Designing a minibinder against a DUF86 domain-containing protein

The target is a DUF86 domain-containing protein from Cyanobacteriota.

Target sequence: MQSNNRDVASIWDMVQSIRRIQSFTNDQTFDEYLNDIRTISAVERQFEVLGEAARRISNEFRQAHPIIDWQRIVGLRNIVAHRYDEVRQDILWTIIHSELAPLLAQLESILPPLPNEQ

Starting binder sequence: GEEEDEDDEEDKKWLIELLLKQLKKYFKIIKELIELQRKGNGSSEEIEEVVKKVDKSMPNSAKGRSIEEAIEYYIKWAILRLKMLFRLLSSQ

Structure prediction before any mutation:
């Protein structure tokens, strides 16, 4: 029961991290992103926050929501381990623009609407 | 310790699978773009259509490039993914 509230808070942290990543990269081309070290650093940090929040999700909550690939989300931090590897940015860019929106929708579908303003 | 080694192996396996999935898509894109170029085509719309055909959700990361530049883009990033894959497999 009490871990359920912590799980919901961790899901909100994941939602916020994804929204931040999307906001940071929303109007950029990949060439612009590659030349924007501040945005790259912020995106990498948010992937770490996303993975840490996913790691905090209880096993019980994970078993109740198996459509979400929790281990994969936790593992995203391994992509950012060496932030100077240019191929890593293309991998992250592909994830940002092909995988984060479906994941966000899945996470939002399992949350209560509060404090959903929009 | 030993649990850290298991976590590293599981993380490495996951990263290998991700690289392979993205490589398959990049090779399909490269093949289709070469066909487009051979037909004398390569407008921005045609390049976008190729990318969407391979994966509807995949970004057109080569947006704004000529057909030659788009082919070079996907070849470059496929090669870099292969190099990373080789490093991961060689560290075993």
């Amino acid at each position: 029961m009490q871990s359920n509230n912590r799980d919901v808070a961790s899901i909100w942290d994941m939602v916020q991290s994804i929204r931040r990543i999307q906001s940071f990269t929303n109007d950029q081309t990949f060439d612009e992103y590659l030349n924007d070290i501040r945005t790259i650093s912020a995106v990498e940090r948010q992937f770490e926050v996303l993975g840490e929040a996913a790691r905090r999700i209880s096993n019980e909550f994970r078993q109740a929501h198996p459509i979400i690939d929790w281990q994969r989300i936790v593992g995203l931090r391994n992509i950012v381990a060496h932030r100077y590897d240019e191929v890593r940015q293309d991998i992250l860019w592909t994830i940002i623009h092909s995988e984060l929106a479906p994941l966000l929708a899945q996470l939002e579908s399992i949350l209560p609407p509060l404090p959903n303003e929009q | 310790g030993e649990e850290e080694d298991e976590d590293d192996e599981e993380d490495k396996k996951w990263l290998i699978e991700l690289l392979l999935k993205q490589l398959k898509k990049y090779f399909k894109i490269i093949k289709e773009l070469i066909e487009l170029q051979r037909k004398g085509n390569g407008s921005s719309e045609e390049i976008e259509e190729v990318v969407k055909k391979v994966d509807k959700s995949m970004p057109n990361s080569a947006k704004g490039r000529s057909i030659e530049e788009a082919i070079e883009y996907y070849i470059k990033w496929a090669i870099l993914r292969l190099k990373m894959l080789f490093r991961l497999l060689s560290s075993q």

All structures and binding effects described here are predicted by computation; none has been measured.

1. Q: What does W14D+L15F, in the binder's first helix, do to the starting design? A: The modelled interface deteriorates, so the start remains the current lead. Binder Trp14 lies against target Arg72, Gly75, Leu76 and Ile79, while Leu15 only grazes Ile79. The variant finds no reliable binding position. A small, charged aspartate probably cannot replace a broad ring on this largely nonpolar patch, though Phe15 may contribute.

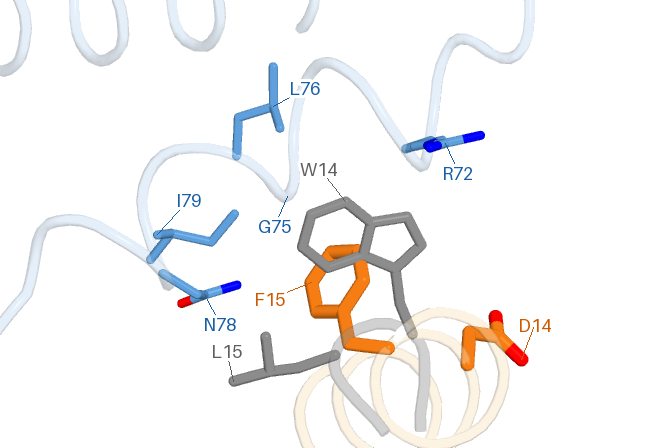
W14D+L15F is overlaid on the earlier pose near target Arg72, Leu76 and Ile79, with old side chains gray, new ones orange and target residues blue. In every panel, a dashed line is a polar contact in that particular model; only those that persist from model to model count as bonds in the text.

2. Q: How does E10P+K21Y, also in helix 1, fare? A: It underperforms in silico and is dropped. Binder Glu10 brushes target Gln71, and Lys21 sits near the like charge of target Arg72. Removing that repulsion could help, but proline tends to disrupt helices, which may explain why the variant cannot be placed with confidence.

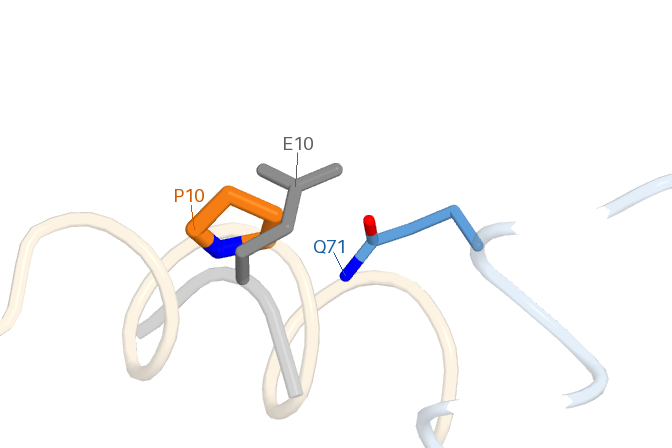
E10P is overlaid on the earlier pose beside target Gln71.

3. Q: What follows from L19N+R65S, in helix 1 and a loop? A: A predicted loss, and the start is kept. Binder Leu19 rests on target Ile91, and Arg65 forms a salt bridge with target Asp31. Polar asparagine is a poor partner for isoleucine, and serine has no charge to offer. Either could account for the lack of a dependable pose.

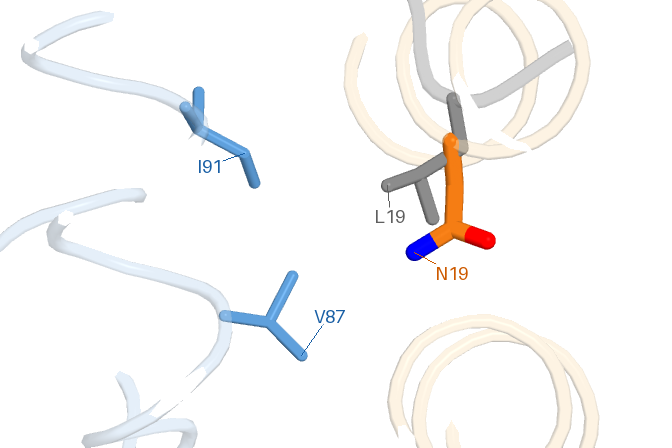
L19N is shown with target Val87 and Ile91.

4. Q: How does W14E+L80I compare with the current lead? A: It underperforms in silico and is set aside. Binder Trp14 again gives way to an acid, while Leu80, which meets target Val87 from helix 3, becomes a branched residue less suited to helices. No convincing complex emerges. The echo of round 1 points toward position 14 without clearing Ile80.

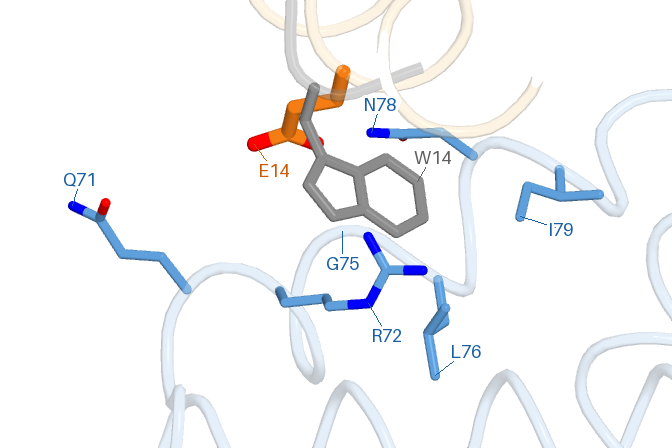
W14E is shown with target Arg72, Gly75, Leu76 and Ile79.

5. Q: What is the effect of L18I+Y26F in helix 1? A: The modelled interface deteriorates, and neither mutation is kept. Binder Leu18 lightly touches target Arg72, Ile79, Ile91, Ile95 and Glu99, and Tyr26 hydrogen-bonds to target Asp90. Phenylalanine lacks the hydroxyl for that bond, a plausible reason for the uncertain placement, although reshaping position 18 may also matter.

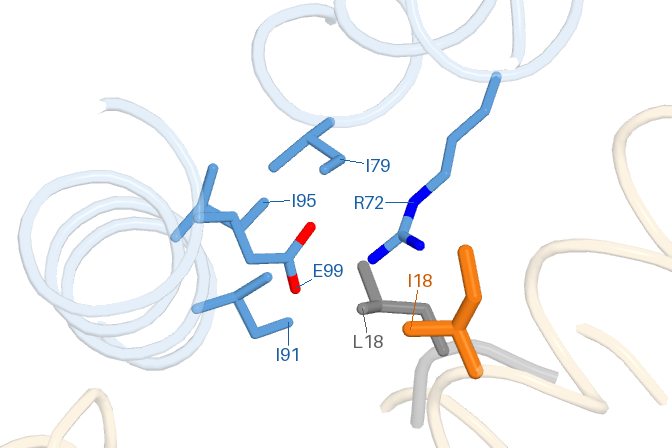
L18I is overlaid on the earlier pose among target Ile79, Ile91 and Ile95.

6. Q: What happens with M58R+R81N, in a loop and helix 3? A: A large predicted gain makes this the current lead. Binder Met58 has no stable contact, whereas Arg58 lies against target Phe30 and Trp93, forms a salt bridge with Asp90, and hydrogen-bonds to Thr94 and the Asp90 backbone. Binder position 81 trades its salt bridge with target Asp90 for a hydrogen bond. The binder shifts: its Gln22 gains hydrogen bonds to target Asp90 and Thr94, and its Ser57 backbone to target Trp93, while its Pro59 and Tyr73 leave target His97 and Phe30, respectively. Arginine's long, positive side chain seems well matched to an acid flanked by aromatic rings, but the two mutations share the credit.

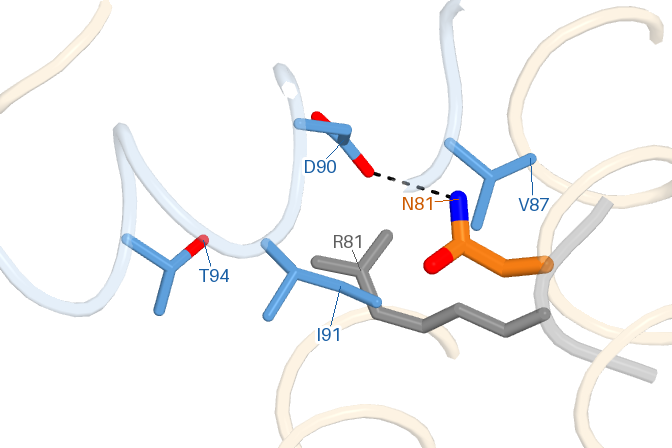
R81N is shown with target Val87, Asp90, Ile91 and Thr94.

7. Q: Where does W14Y+Q22I, in helix 1, leave the design? A: It performs about the same in silico, so the current lead stands. Binder Tyr14 keeps target Arg72 and Leu76, loses Ile79 and hydrogen-bonds to Glu99. Binder Ile22 replaces glutamine's hydrogen bonds with packing against target Asp90, Ile91 and Thr94. These exchanges may roughly cancel.

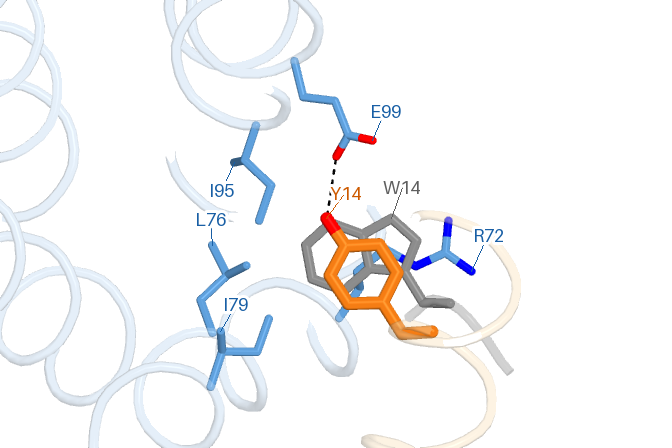
W14Y is shown with target Arg72, Leu76, Ile79 and Glu99.

8. Q: What comes of E6L+Y26D in helix 1? A: The modelled interface deteriorates sharply, and the pair is discarded. Binder Glu6 has no lasting contact, but Tyr26 both touches and hydrogen-bonds to target Asp90. Aspartate removes the ring and brings negative charge toward another acid, making it the likelier reason that no trustworthy pose is found.

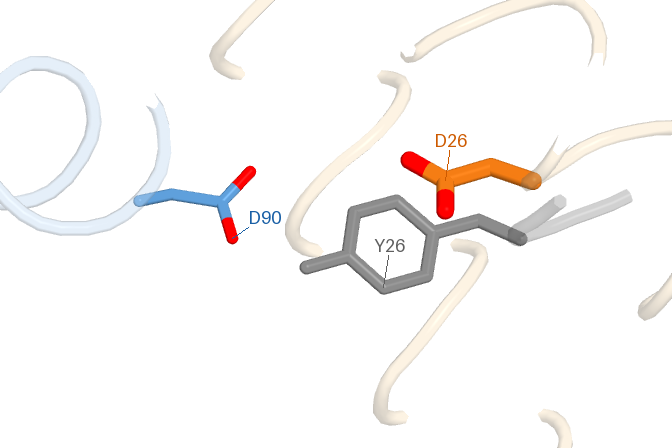
Y26D is shown with target Asp90.

9. Q: How does Y73R+W77R in helix 3 perform? A: It badly underperforms in silico and is not kept. Binder Tyr73 contacts and hydrogen-bonds to target Asp31, while Trp77 spans target Phe30, Leu34, Glu86 and Asp90. Arginines might seem to suit those acids, yet the variant has no well-defined docking position. Ring packing probably matters more here than added charge.

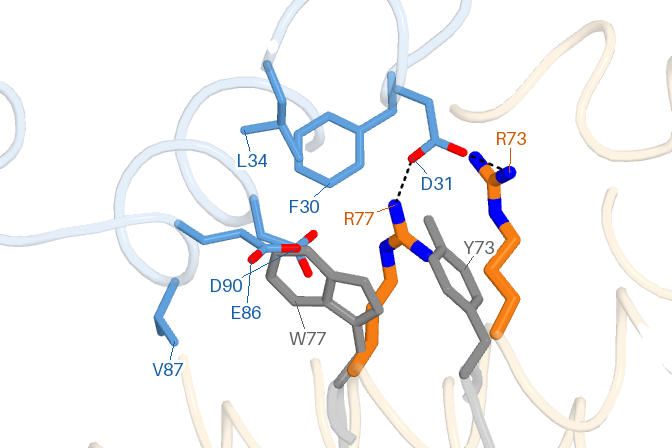
Y73R+W77R is shown with target Phe30, Asp31, Leu34, Glu86 and Asp90.

10. Q: What does L15I+Q22I do in helix 1? A: The modelled interface improves, and both mutations enter the current lead. Binder Leu15 only skims target Ile91, but Ile15 settles against Ile79, Tyr84 and Ile91. Binder Ile22 again swaps hydrogen bonds for packing with target Asp90, Ile91 and Thr94. In helix 3, binder Leu80, Asn81 and Met84 gain contact with target Glu86, Val87 and Tyr84, respectively. Since Q22I brought no net gain alongside W14Y, the fit of Ile15 to its hydrophobic patch may be the larger factor.

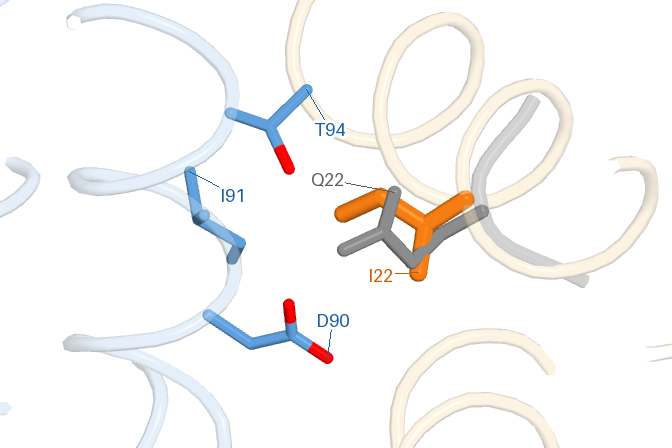
Q22I is shown with target Asp90, Ile91 and Thr94.

11. Q: How does N81V+L88F in helix 3 measure up? A: It gives a large predicted loss and is rejected. Binder Asn81 sits against target Val87 and hydrogen-bonds to Asp90; valine cannot make that bond and scarcely reaches either residue. Binder Phe88 loses leucine's contact with target Tyr84. Both positions give something up, so neither takes the blame alone.

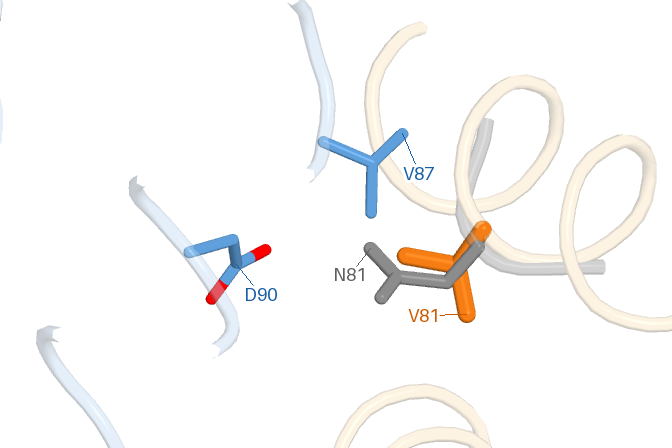
N81V is shown with target Val87 and Asp90.

12. Q: What about W14Y+K56G, in helix 1 and a loop? A: The modelled interface is essentially unchanged, as is the current lead. Binder Tyr14 retains target Arg72 and Ile95 and exchanges Leu76 and Ile79 for Glu99, again with a hydrogen bond. Binder Glu10 leaves target Gln71, and position 56 makes no steady contact either way. Tyrosine's hydroxyl may compensate for its smaller ring.

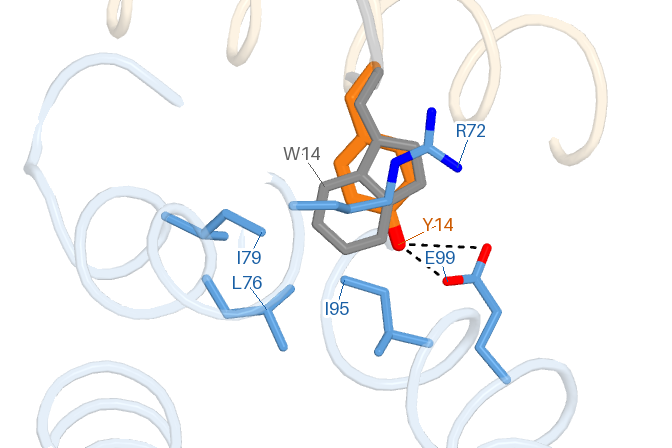
W14Y is shown with target Arg72, Leu76, Ile79, Ile95 and Glu99.

13. Q: What results from the loop mutations E2I+R65H? A: There is no clear predicted gain or loss, and neither is adopted. Binder position 2 stays out of contact, while His65 loses arginine's salt bridge with target Asp31. That bridge appears dispensable in this design, which hints that Leu19 was the more important residue in round 3.

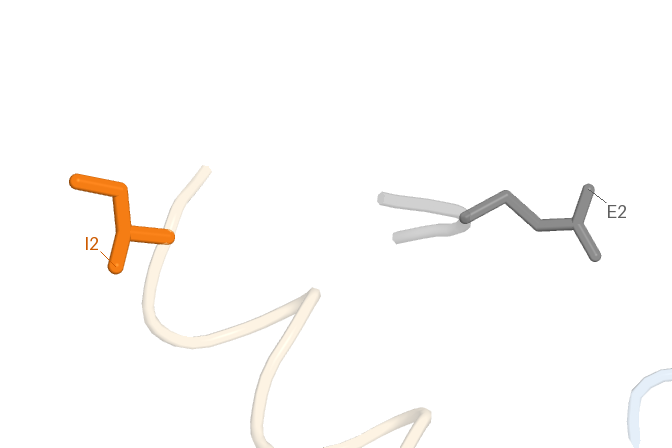
E2I is shown with the old binder overlaid on the new pose and no target residue near enough to draw.

14. Q: How does G1V+W14F, at the N-terminus and in helix 1, fare? A: It underperforms in silico, so the current lead holds. Binder position 1 has no persistent contact. Phe14 keeps target Arg72 and Leu76 but loses Ile79 and Ile95. Binder Glu17 loses its salt bridge with target Arg72, although binder Arg87 gains a hydrogen bond to the target's Arg83 backbone. Phenylalanine probably falls short because it has neither tryptophan's breadth nor tyrosine's hydroxyl.

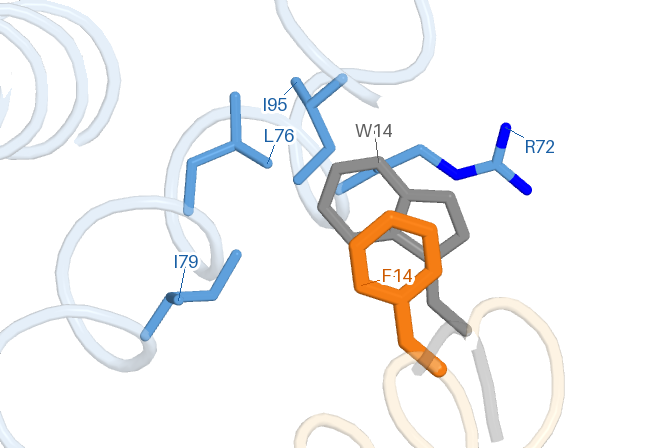
W14F is shown with target Arg72, Leu76, Ile79 and Ile95.

15. Q: What is the outcome of Y26F+Y73L, in helices 1 and 3? A: A large predicted loss leaves the current lead in place. Binder Tyr26 and Tyr73 touch and hydrogen-bond to target Asp90 and Asp31, respectively, and neither replacement holds a contact. Binder Trp77 also slips off target Asp90. These acids seem to favor hydroxyl partners, though the two effects cannot be separated.

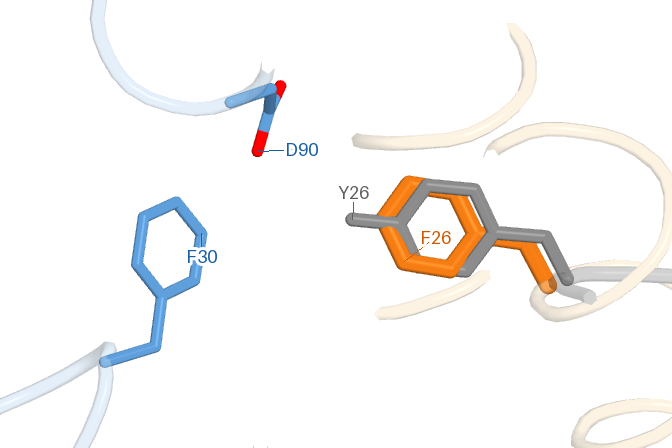
Y26F is shown with target Phe30 and Asp90.

16. Q: What does E10A+I15L do in helix 1? A: The modelled interface deteriorates, and the pair is dropped. Short binder Ala10 hardly reaches target Gln71, which glutamate rests against. Binder Leu15 retains target Ile91 but loses Ile79 and Tyr84. This fits round 10 in suggesting that isoleucine's shape matters, although Ala10 could share responsibility.

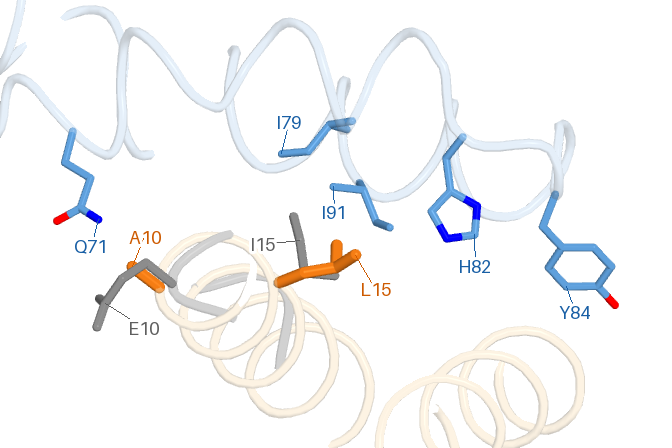
E10A+I15L is shown with target Gln71, Ile79, Tyr84 and Ile91.

17. Q: How does D8E+N81P, in helices 1 and 3, compare? A: It underperforms by a wide margin in silico and is discarded. Binder Glu8 loses aspartate's faint contact with target Asn78. Pro81 still meets target Val87 but cannot hydrogen-bond to Asp90, and may distort its helix. Binder Trp77 also loses target Asp90, while Leu19 gains target Val87. As in round 11, the missing bond from position 81 is a likely contributor.

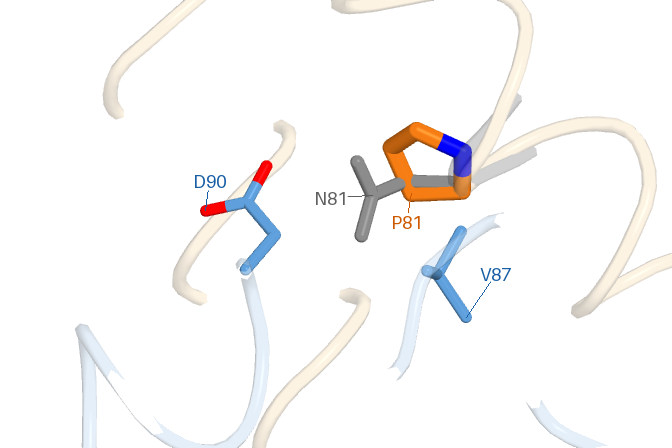
N81P is shown with target Val87 and Asp90.

18. Q: What follows from I22D+L80M, in helices 1 and 3? A: The modelled interface deteriorates markedly, and neither mutation is kept. Binder Asp22 touches and hydrogen-bonds to target Thr94, but loses Ile91 and puts its negative charge beside Asp90. Binder Met80 preserves leucine's contact with target Glu86. Binder Tyr26 and Asn81 lose packing with target Asp90 and Val87, respectively, while binder Leu19 gains target Val87 and binder Arg58 bonds to the target's Asp90 backbone. Charge repulsion is the likeliest explanation.

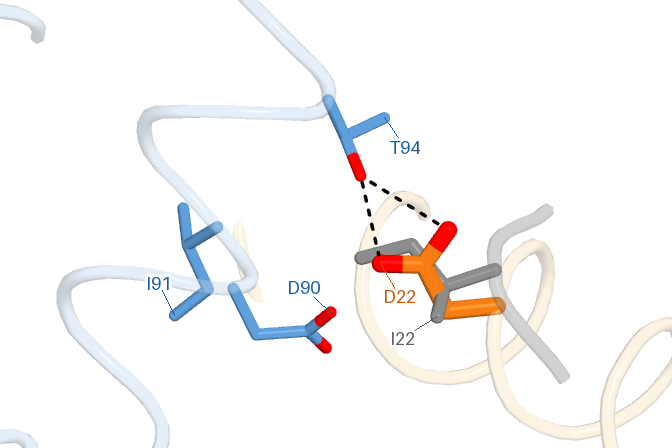
I22D is shown with target Asp90, Ile91 and Thr94.

The best design comes from round 10 and carries L15I+Q22I+M58R+R81N. It far outperforms the start in silico, with a confidently predicted interface.

Final binder sequence: GEEEDEDDEEDKKWIIELLLKILKKYFKIIKELIELQRKGNGSSEEIEEVVKKVDKSRPNSAKGRSIEEAIEYYIKWAILNLKMLFRLLSSQ

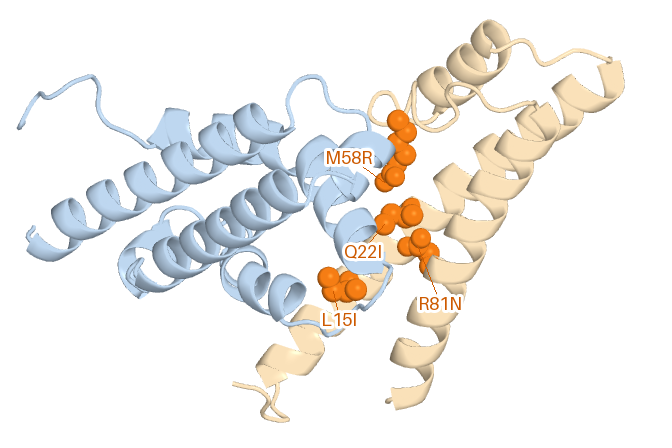
The whole final complex is shown with the target pale blue, the binder pale orange and side chains that differ from the start as orange spheres.

What does this target want from a binder? The predictions favor surrounding target Asp90 with complementary partners: positive Arg58 and the hydrogen-bond donors Tyr26 and Asn81. They also favor covering target Leu76, Ile79, Ile91 and Ile95 from binder helix 1, with tryptophan or tyrosine at 14, isoleucine at 15 and 22, and leucine at 18 and 19. In helix 3, they favor Trp77 against target Phe30 and Leu34, Tyr73 bonded to target Asp31, and Leu88 against target Tyr84. The salt bridge from binder Arg65 seems optional.

Because the mutations come in pairs, these preferences are inferences. The predictions argue against acids at binder positions 14, 22 and 26, phenylalanine at 14 or 26, arginines replacing the rings at 73 and 77, a nonpolar residue at 81, and proline within the contacting helices.